# Side-chain requirements of an antibody Fv against a tail assembly chaperone

The starting design is an antibody Fv that sits, almost entirely through its heavy chain, on helices and adjoining loops of the tail assembly chaperone from *Bifidobacterium pseudolongum*. All structures and effects on binding described here are computed predictions, not laboratory measurements.

Target: MTAKQTATVFDQDKPKTITSCGVKVTLSPAVFDDWRIVEMIADMQDGDNTSPQLLVRFLRTLLGRDQYERAMRELEEEDGRLPVETVTGFLTGLMEGIDPNS

Starting design: VH: QVQLVQSGAEVKKPGASVKVSCKAFGYTFLLIAIHWVRQAPGQGLEWVGWILPLNDKTRYAQKFQGRVTMTRDTSISTAYMELSRLRSDDTAVYYCARIYSIQFPYRLAYWGQGTMVTVSS VL: DIQMTQSPSSVSASVGDRVTIACQASQSISSNLNWYQQRPGKAPQLLIYKASSLHSGVPSRFSGSGSGTDFTLTINSLQPEDFATYYCQQSNRYPFTFGGGTKLEIK

Computed backbone of the complex, before any changes:
Amino acid sequence: MTAKQTATVFDQDKPKTITSCGVKVTLSPAVFDDWRIVEMIADMQDGDNTSPQLLVRFLRTLLGRDQYERAMRELEEEDGRLPVETVTGFLTGLMEGIDPNS
Amino acid sequence: QVQLVQSGAEVKKPGASVKVSCKAFGYTFLLIAIHWVRQAPGQGLEWVGWILPLNDKTRYAQKFQGRVTMTRDTSISTAYMELSRLRSDDTAVYYCARIYSIQFPYRLAYWGQGTMVTVSS
Amino acid sequence: DIQMTQSPSSVSASVGDRVTIACQASQSISSNLNWYQQRPGKAPQLLIYKASSLHSGVPSRFSGSGSGTDFTLTINSLQPEDFATYYCQQSNRYPFTFGGGTKLEIK
Repeated sequence: MTAKQTATVFDQDKPKTITSCGVKVTLSPAVFDDWRIVEMIADMQDGDNTSPQLLVRFLRTLLGRDQYERAMRELEEEDGRLPVETVTGFLTGLMEGIDPNS
Repeated sequence: QVQLVQSGAEVKKPGASVKVSCKAFGYTFLLIAIHWVRQAPGQGLEWVGWILPLNDKTRYAQKFQGRVTMTRDTSISTAYMELSRLRSDDTAVYYCARIYSIQFPYRLAYWGQGTMVTVSS
Repeated sequence: DIQMTQSPSSVSASVGDRVTIACQASQSISSNLNWYQQRPGKAPQLLIYKASSLHSGVPSRFSGSGSGTDFTLTINSLQPEDFATYYCQQSNRYPFTFGGGTKLEIK
């Protein structure tokens, strides 16, 4: 049931390439078979304002280590800082790319 | 297009129960919380609670705890709110509403058309 | 629960006027305040979120300001379609709570 519902977000079984804040990543429907992703989606909608730590863990789990590390490097300012607003904006663009109405 | 379509008006007697439905279109129903908000005639808006279809988790305003049950049927993308032991002061328009997005869950950006529930003797 | 108090409860104004609506929270909600417009017989519509950010498609004549406990919605050049009731809502914590509403009547 969960896999059937999440498959409507993607063309079934096909990876989707998303560009957000100029950074290109590839996600597959299989990420939604990960119970940790499911739990984090639920947690983002429960509680008082979503915590930055939850967003970071979600992003790392969603992208996997290699894509996450590359994306963070690509988002860094010239001085090496990575503003919270930049990472938050990046995640917003990813979610819009996964499902524009979510 | 995101759309929420609610069931039709209901007339109930005190002590009865009512179950209002909210069918979702245009997005992945499972992933997004549905909130319920009511508005008594001539009064403002009152939050009742929410349900997350993904894991069936609910949260209710304390005022309704013990009388309200929110459920969903994921096979037909429909959320439900059932209110029991109805009183005349439960007469209201009941709205379902969806949050703007998973990341911005505290904005009610999409609303159903409302369901009038009238409780009278 | 966080109580939200709106004022005035109603206001009459002419097309072109500037209208200001106030909303006060019983405790600090930072900038976690939304404004909704509700036309007669219709569902509420999101207007402003996070105190001052306009929702997609909302005309720029609407603006919001404030933080902490005191918030303001301003309509800078009132149009005939702005006839409605306006509600503030705190989104700082559950349960979400709404102001009592401000009915805007256009002369």

Numbering is sequential along each chain. Binder residues are marked VH or VL; unmarked residues belong to the target.

Target Gln45 forms hydrogen bonds with the CDR-H1 backbone and lies against CDR-H3. In CDR-H2, VH Leu52 and VH Leu54 cover Val38, Ile41 and Ala42, while VH Lys57 and VH Arg59 form salt bridges with Asp46. CDR-H1 also reaches the target's C-terminal tail. Each variant is compared with the template, the best design so far.

## 1. VH Ile102→Leu

VH Ile102, in CDR-H3, rests against Met44 and Gln45 and shares a backbone hydrogen bond with the target's Ser102. Predicted binding after mutation to leucine is on par with that of the template, which is retained. Leucine keeps Gln45 and trades the other contacts for Met95, apparently an even exchange.

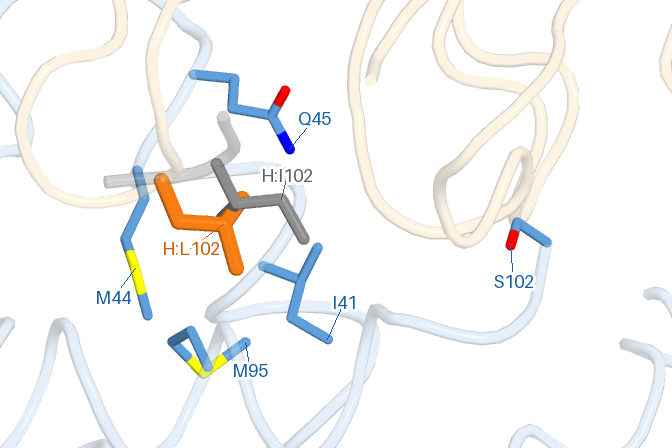
VH Ile102→Leu near Met44, Gln45 and Met95, with the old side chain gray, the new one orange and target residues blue. Dashes in these pictures mark polar contacts in a single prediction; some don't hold up in repeat predictions, and the text doesn't count them.

## 2. VH Ile32→Tyr

VH Ile32, in CDR-H1, touches the terminal Ser102. With tyrosine here, the Fv ends up binding far better in the prediction, and this variant becomes the template. The tyrosine only grazes Gln45, Met95, Glu96 and Asp99, but VH Tyr100 now meets Thr92 and VH Ile102 reaches Phe58. The benefit may therefore be indirect, through better seating of CDR-H3.

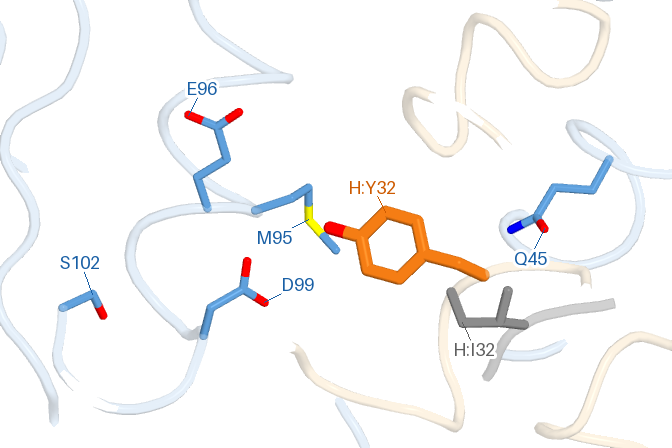
VH Ile32→Tyr among Gln45, Met95, Glu96 and Asp99.

## 3. VH Leu31→Gly and VH Tyr32→Leu

VH Leu31 hydrogen-bonds to Gln45 through its backbone, beside the lightly engaged VH Tyr32. The glycine and leucine variant is predicted to keep the template's affinity and is not adopted. Glycine preserves the bond, which needs no side chain, and leucine touches Ser102. The pose shifts, gaining contacts with Asn101 and Ala7 that may offset losses in CDR-H3.

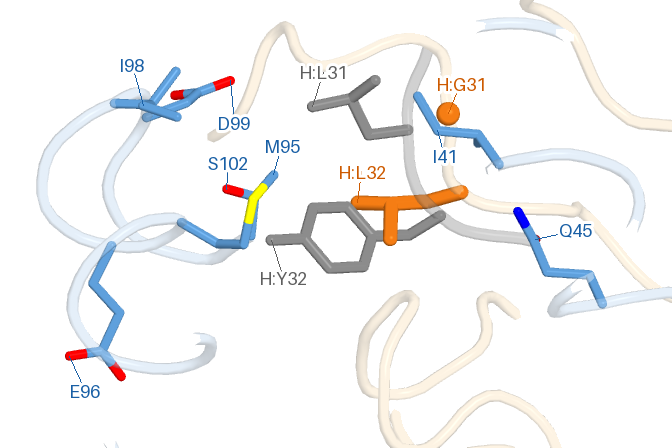
VH Leu31→Gly and VH Tyr32→Leu near Gln45, Met95 and Ser102.

## 4. VH Tyr32→Arg and VH Ala33→Asp

VH Tyr32 skims Asp99 and its surroundings, and the VH Ala33 backbone bonds to Gln45. Introducing arginine and aspartate sharply decreases predicted affinity. Arginine forms a salt bridge with Asp99 and aspartate keeps the backbone bond, so the contacts do not explain the loss. Burying charge beside Gln45 may be costly, although neither mutation is tested alone.

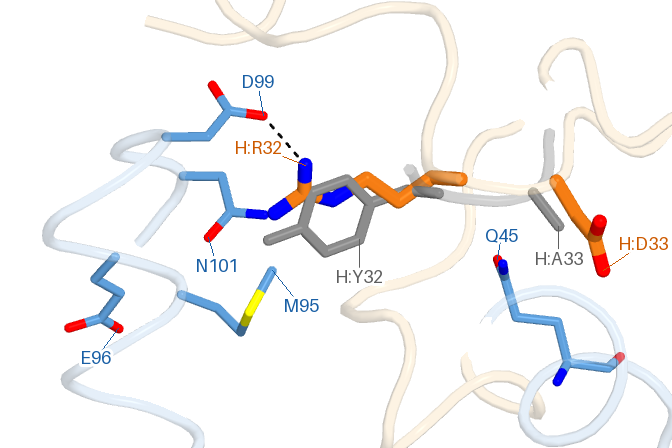
VH Tyr32→Arg and VH Ala33→Asp near Gln45 and Asp99.

## 5. VH Leu31→Met and VH Trp50→Asn

VH Leu31 contributes its backbone bond to Gln45, while VH Trp50, in CDR-H2, lies against Asp46. With methionine and asparagine, modelled binding matches that of the template, which stays. Methionine reaches Phe32, Ile41 and Met95, whereas asparagine has no lasting contact. A gain and a loss may cancel, or both may matter little.

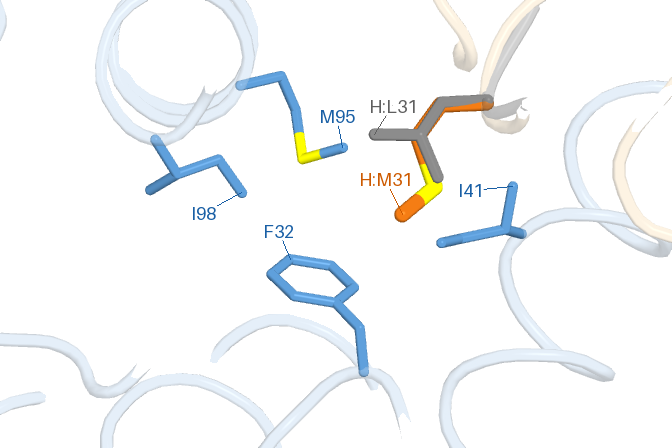
VH Leu31→Met beside Phe32, Ile41, Met95 and Ile98.

## 6. VH Leu54→His

VH Leu54 covers Val38 and Ile41 on a target helix. With histidine, the Fv is expected to bind far worse. The ring retains Val38 but loses Ile41, and the pose shifts. This aliphatic patch probably suits leucine better than a flat, polar imidazole.

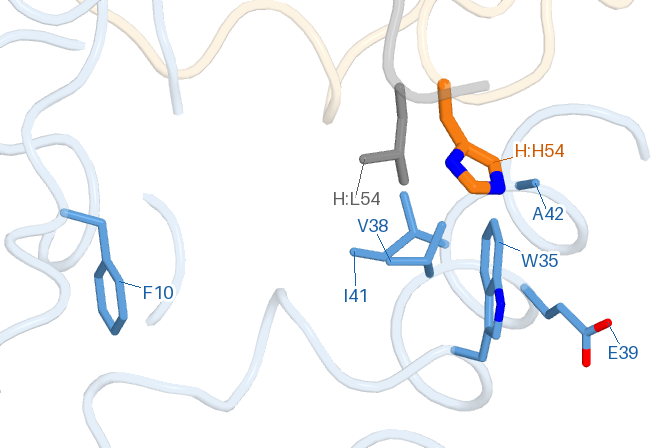
VH Leu54→His beside Val38, Ile41 and Ala42.

## 7. VH Ile102→Leu with VH Tyr32 present

In the current template, VH Ile102 nestles among Met44, Gln45, Phe58 and Met95. The leucine variant is predicted to lose affinity. It keeps all these neighbours and adds Ile41, but VH Tyr100 leaves Thr92. The same mutation is neutral in variant 1, suggesting that side-chain branching matters more once the loop is seated against Phe58.

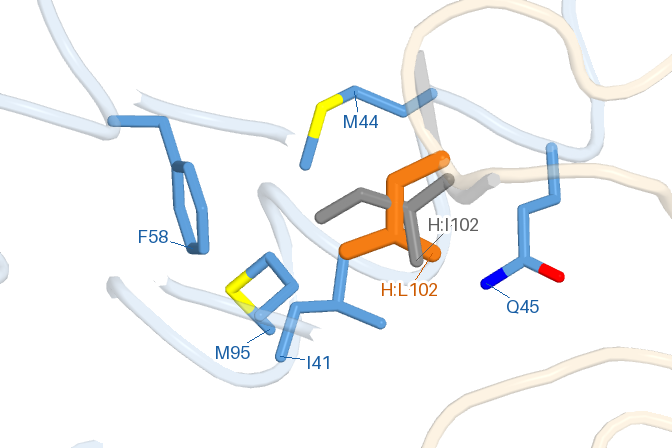
VH Ile102→Leu among Ile41, Met44, Phe58 and Met95.

## 8. VH Tyr106→Phe

VH Tyr106, in CDR-H3, lies along Gly47 and Asp48 and hydrogen-bonds to their backbone. Removing its hydroxyl does not appreciably alter computed affinity, and the template stands. Phenylalanine loses the bonds but keeps the packing. The hydroxyl seems dispensable, perhaps because water can satisfy the same backbone groups.

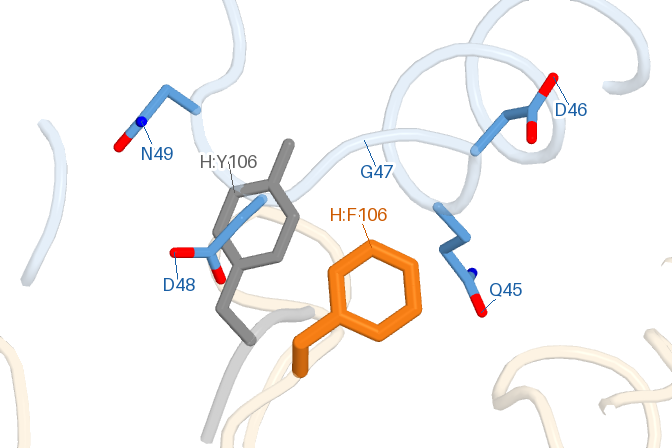
VH Tyr106→Phe alongside Gly47 and Asp48.

## 9. VH Tyr27→Arg and VH Lys57→Asp

VH Tyr27, in CDR-H1, brushes Asp99 and Pro100, and VH Lys57 pairs with Asp46. Predicted binding after both mutations is worse than the template's. Arginine remains peripheral, while aspartate gives up the salt bridge and scarcely reaches Ala42. Charge reversal beside an acidic loop is the likelier cause, though it is not isolated.

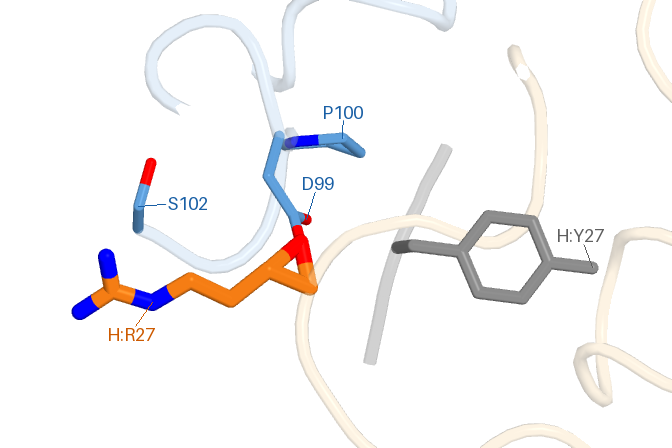
VH Tyr27→Arg near Asp99, Pro100 and Ser102.

## 10. VH Phe104→Pro

VH Phe104, in CDR-H3, leans on Thr88. With proline, the Fv ends up with better predicted binding, and the mutation is carried forward. Proline touches Thr50, VH Gln103 settles against Thr88, VH Leu31 meets Met95, and VH Arg59 gains a salt bridge with Asp48, although some other contacts lapse. Proline's restricted backbone may favor a loop shape that fits this surface.

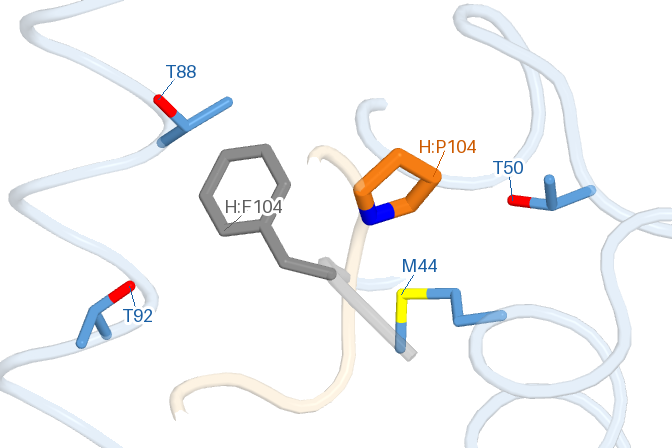
VH Phe104→Pro near Thr50 and Thr88.

## 11. VH Ser101→Trp

VH Ser101, in CDR-H3, sits against the helical Thr92. The tryptophan variant is predicted to suffer a large loss of affinity. The indole lies on Met95 in a shifted pose, VH Leu31 loses Met95 and Ile98, and VH Arg59 parts from Asp48. The site probably lacks room for so large a ring.

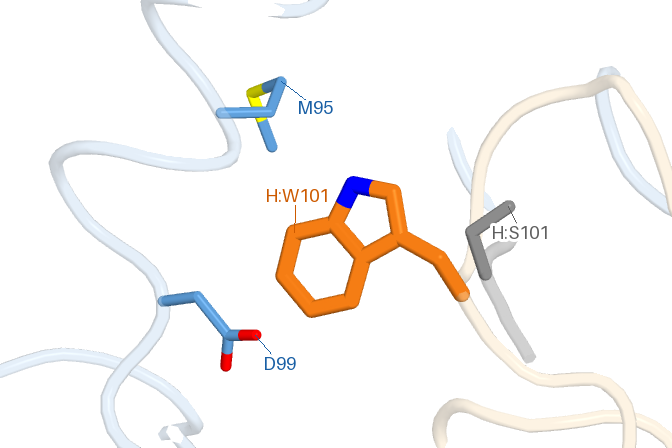
VH Ser101→Trp near Met95 and Asp99, with the old binder laid onto the new pose.

## 12. VH Tyr100→Leu and VH Ser101→Tyr

Both original CDR-H3 residues contact Thr92. Replacing them with leucine and tyrosine decreases modelled affinity. The new tyrosine keeps Thr92 and hydrogen-bonds to Glu96, but leucine only grazes Asn101, and VH Leu31 again loses Met95 and Ile98. Crowding at VH position 101 would agree with variant 11, though removing VH Tyr100 may also contribute.

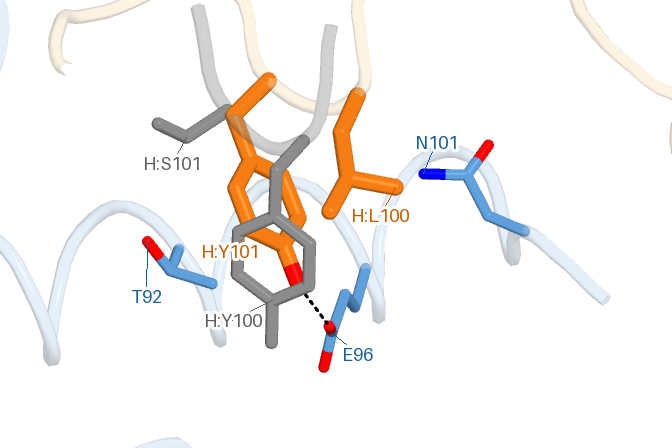
VH Tyr100→Leu and VH Ser101→Tyr near Thr92, Glu96 and Asn101.

## 13. VH Ile102→Glu and VL Tyr94→Gln

VH Ile102 occupies the site lined by Met44, Phe58 and Met95; VL Tyr94, in CDR-L3, bonds to the Gln45 backbone and touches Asp46. With glutamate and glutamine, computed binding falls below the template's. Glutamine hydrogen-bonds to Asp46, while glutamate gains Leu91 but loses Met44 and Phe58. A carboxylate in nonpolar surroundings is a plausible penalty, but the two effects cannot be separated.

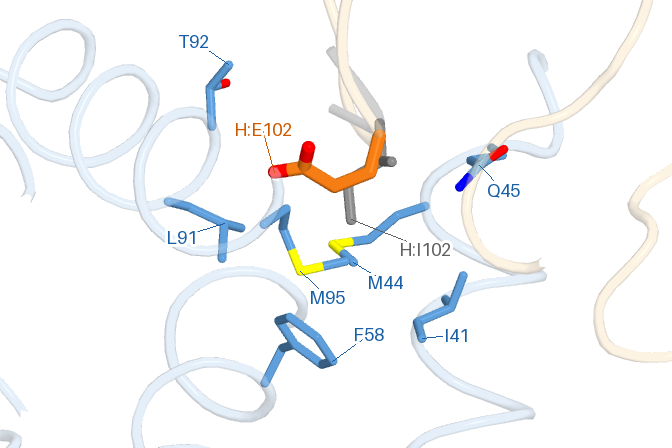
VH Ile102→Glu among Met44, Phe58, Leu91 and Met95.

## 14. VH Thr28→Arg and VH Ile99→Leu

VH Thr28, in CDR-H1, makes glancing contact with Val9 and Ile98 through Pro100, while VH Ile99, in CDR-H3, touches Gln45. With arginine and leucine, the Fv is predicted to bind better, and both enter the template. Arginine hydrogen-bonds to the backbones of Val9 and Ile98, lies against these residues, Phe10 and Pro100, and forms a salt bridge with Asp11. Leucine makes no persistent contact. Bridging the target's two ends may explain the gain, although it can be credited only to the pair.

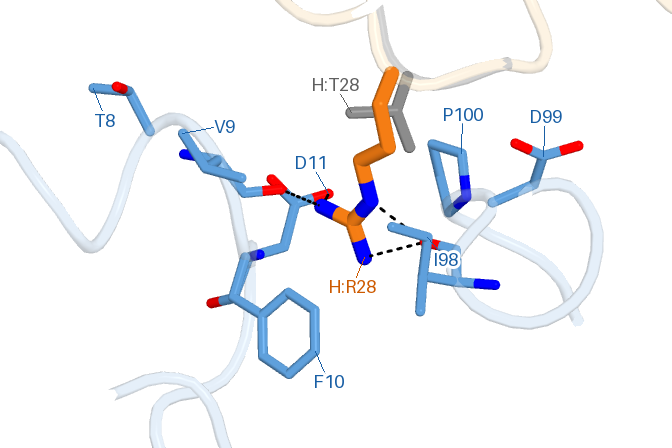
VH Thr28→Arg among Val9, Phe10, Asp11, Ile98 and Pro100.

## 15. VH Arg28→Asn and VH Tyr106→Phe

VH Arg28 spans the target's terminal segments, and VH Tyr106 now bonds to the Met44 backbone while touching Met44, Gln45 and Gly47. The asparagine and phenylalanine variant is expected to keep the template's affinity and is not adopted. Phenylalanine preserves the ring contacts. Asparagine loses Asp11 but still bonds to Val9 and Ile98, hinting that these bonds matter more than charge, though a new salt bridge between VH Lys57 and Asp43 may compensate.

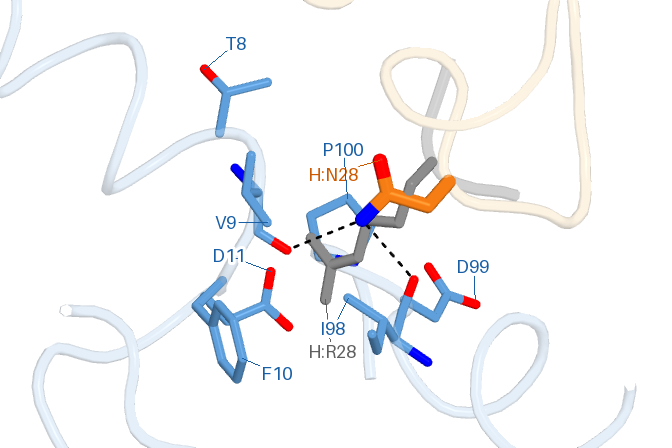
VH Arg28→Asn near Val9, Asp11, Ile98 and Pro100.

## 16. VH Ile102→Thr

VH Ile102 still contacts Met44, Gln45, Phe58 and Met95. Mutation to threonine decreases predicted affinity. Threonine retains only Gln45, with which it gains a backbone hydrogen bond. Although branched like isoleucine, it is probably too small and polar for this site.

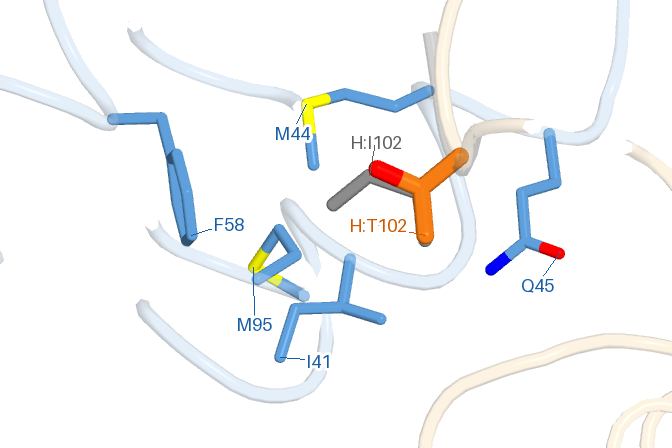
VH Ile102→Thr among Met44, Gln45, Phe58 and Met95.

## The best design and what the target favors

Variant 14 is the best design overall, with far better predicted binding than the start and a confidently modelled interface. It carries the VH mutations Thr28→Arg, Ile32→Tyr, Ile99→Leu and Phe104→Pro.

Final design: VH: QVQLVQSGAEVKKPGASVKVSCKAFGYRFLLYAIHWVRQAPGQGLEWVGWILPLNDKTRYAQKFQGRVTMTRDTSISTAYMELSRLRSDDTAVYYCARLYSIQPPYRLAYWGQGTMVTVSS VL: DIQMTQSPSSVSASVGDRVTIACQASQSISSNLNWYQQRPGKAPQLLIYKASSLHSGVPSRFSGSGSGTDFTLTINSLQPEDFATYYCQQSNRYPFTFGGGTKLEIK

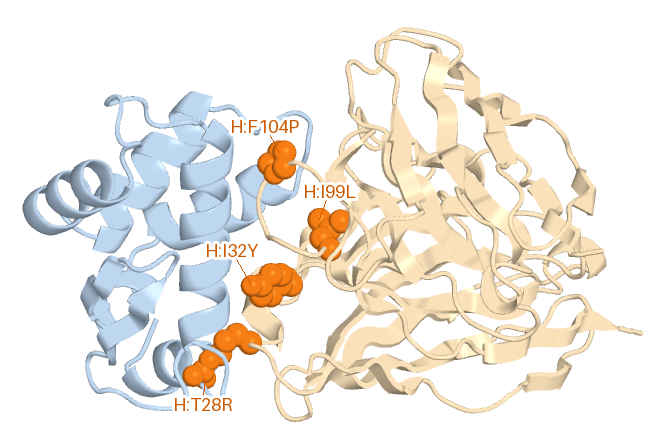
The final complex, with the target pale blue, the binder pale orange and side chains that differ from the start as orange spheres.

The predictions favor aliphatic side chains on the target's nonpolar patches: isoleucine at VH 102 against Met44, Phe58 and Met95, and leucine at VH 54 against Val38 and Ile41. Nearby, the CDR-H1 backbone holds Gln45, and basic residues at VH 57 and VH 59 complement the acidic loop bearing Asp46 and Asp48. Tyrosine at VH 32 and proline at VH 104 are favored despite modest direct contact, probably because they position their neighbours. VH 101 appears to need a small residue, and VH 28 seems best served by one that can hydrogen-bond to the backbones of Val9 and Ile98. The side chain at VH 31 and the hydroxyl of VH Tyr106 are more forgiving.

The predictions disfavor histidine at VH 54, polar residues at VH 102 and bulk at VH 101. On the weaker evidence of paired mutations, they also disfavor an acid at VH 57 and charges at VH 32 and VH 33. Across the series, an added hydrogen bond or salt bridge does not by itself ensure better predicted binding; the fit of the surrounding loops appears to matter at least as much.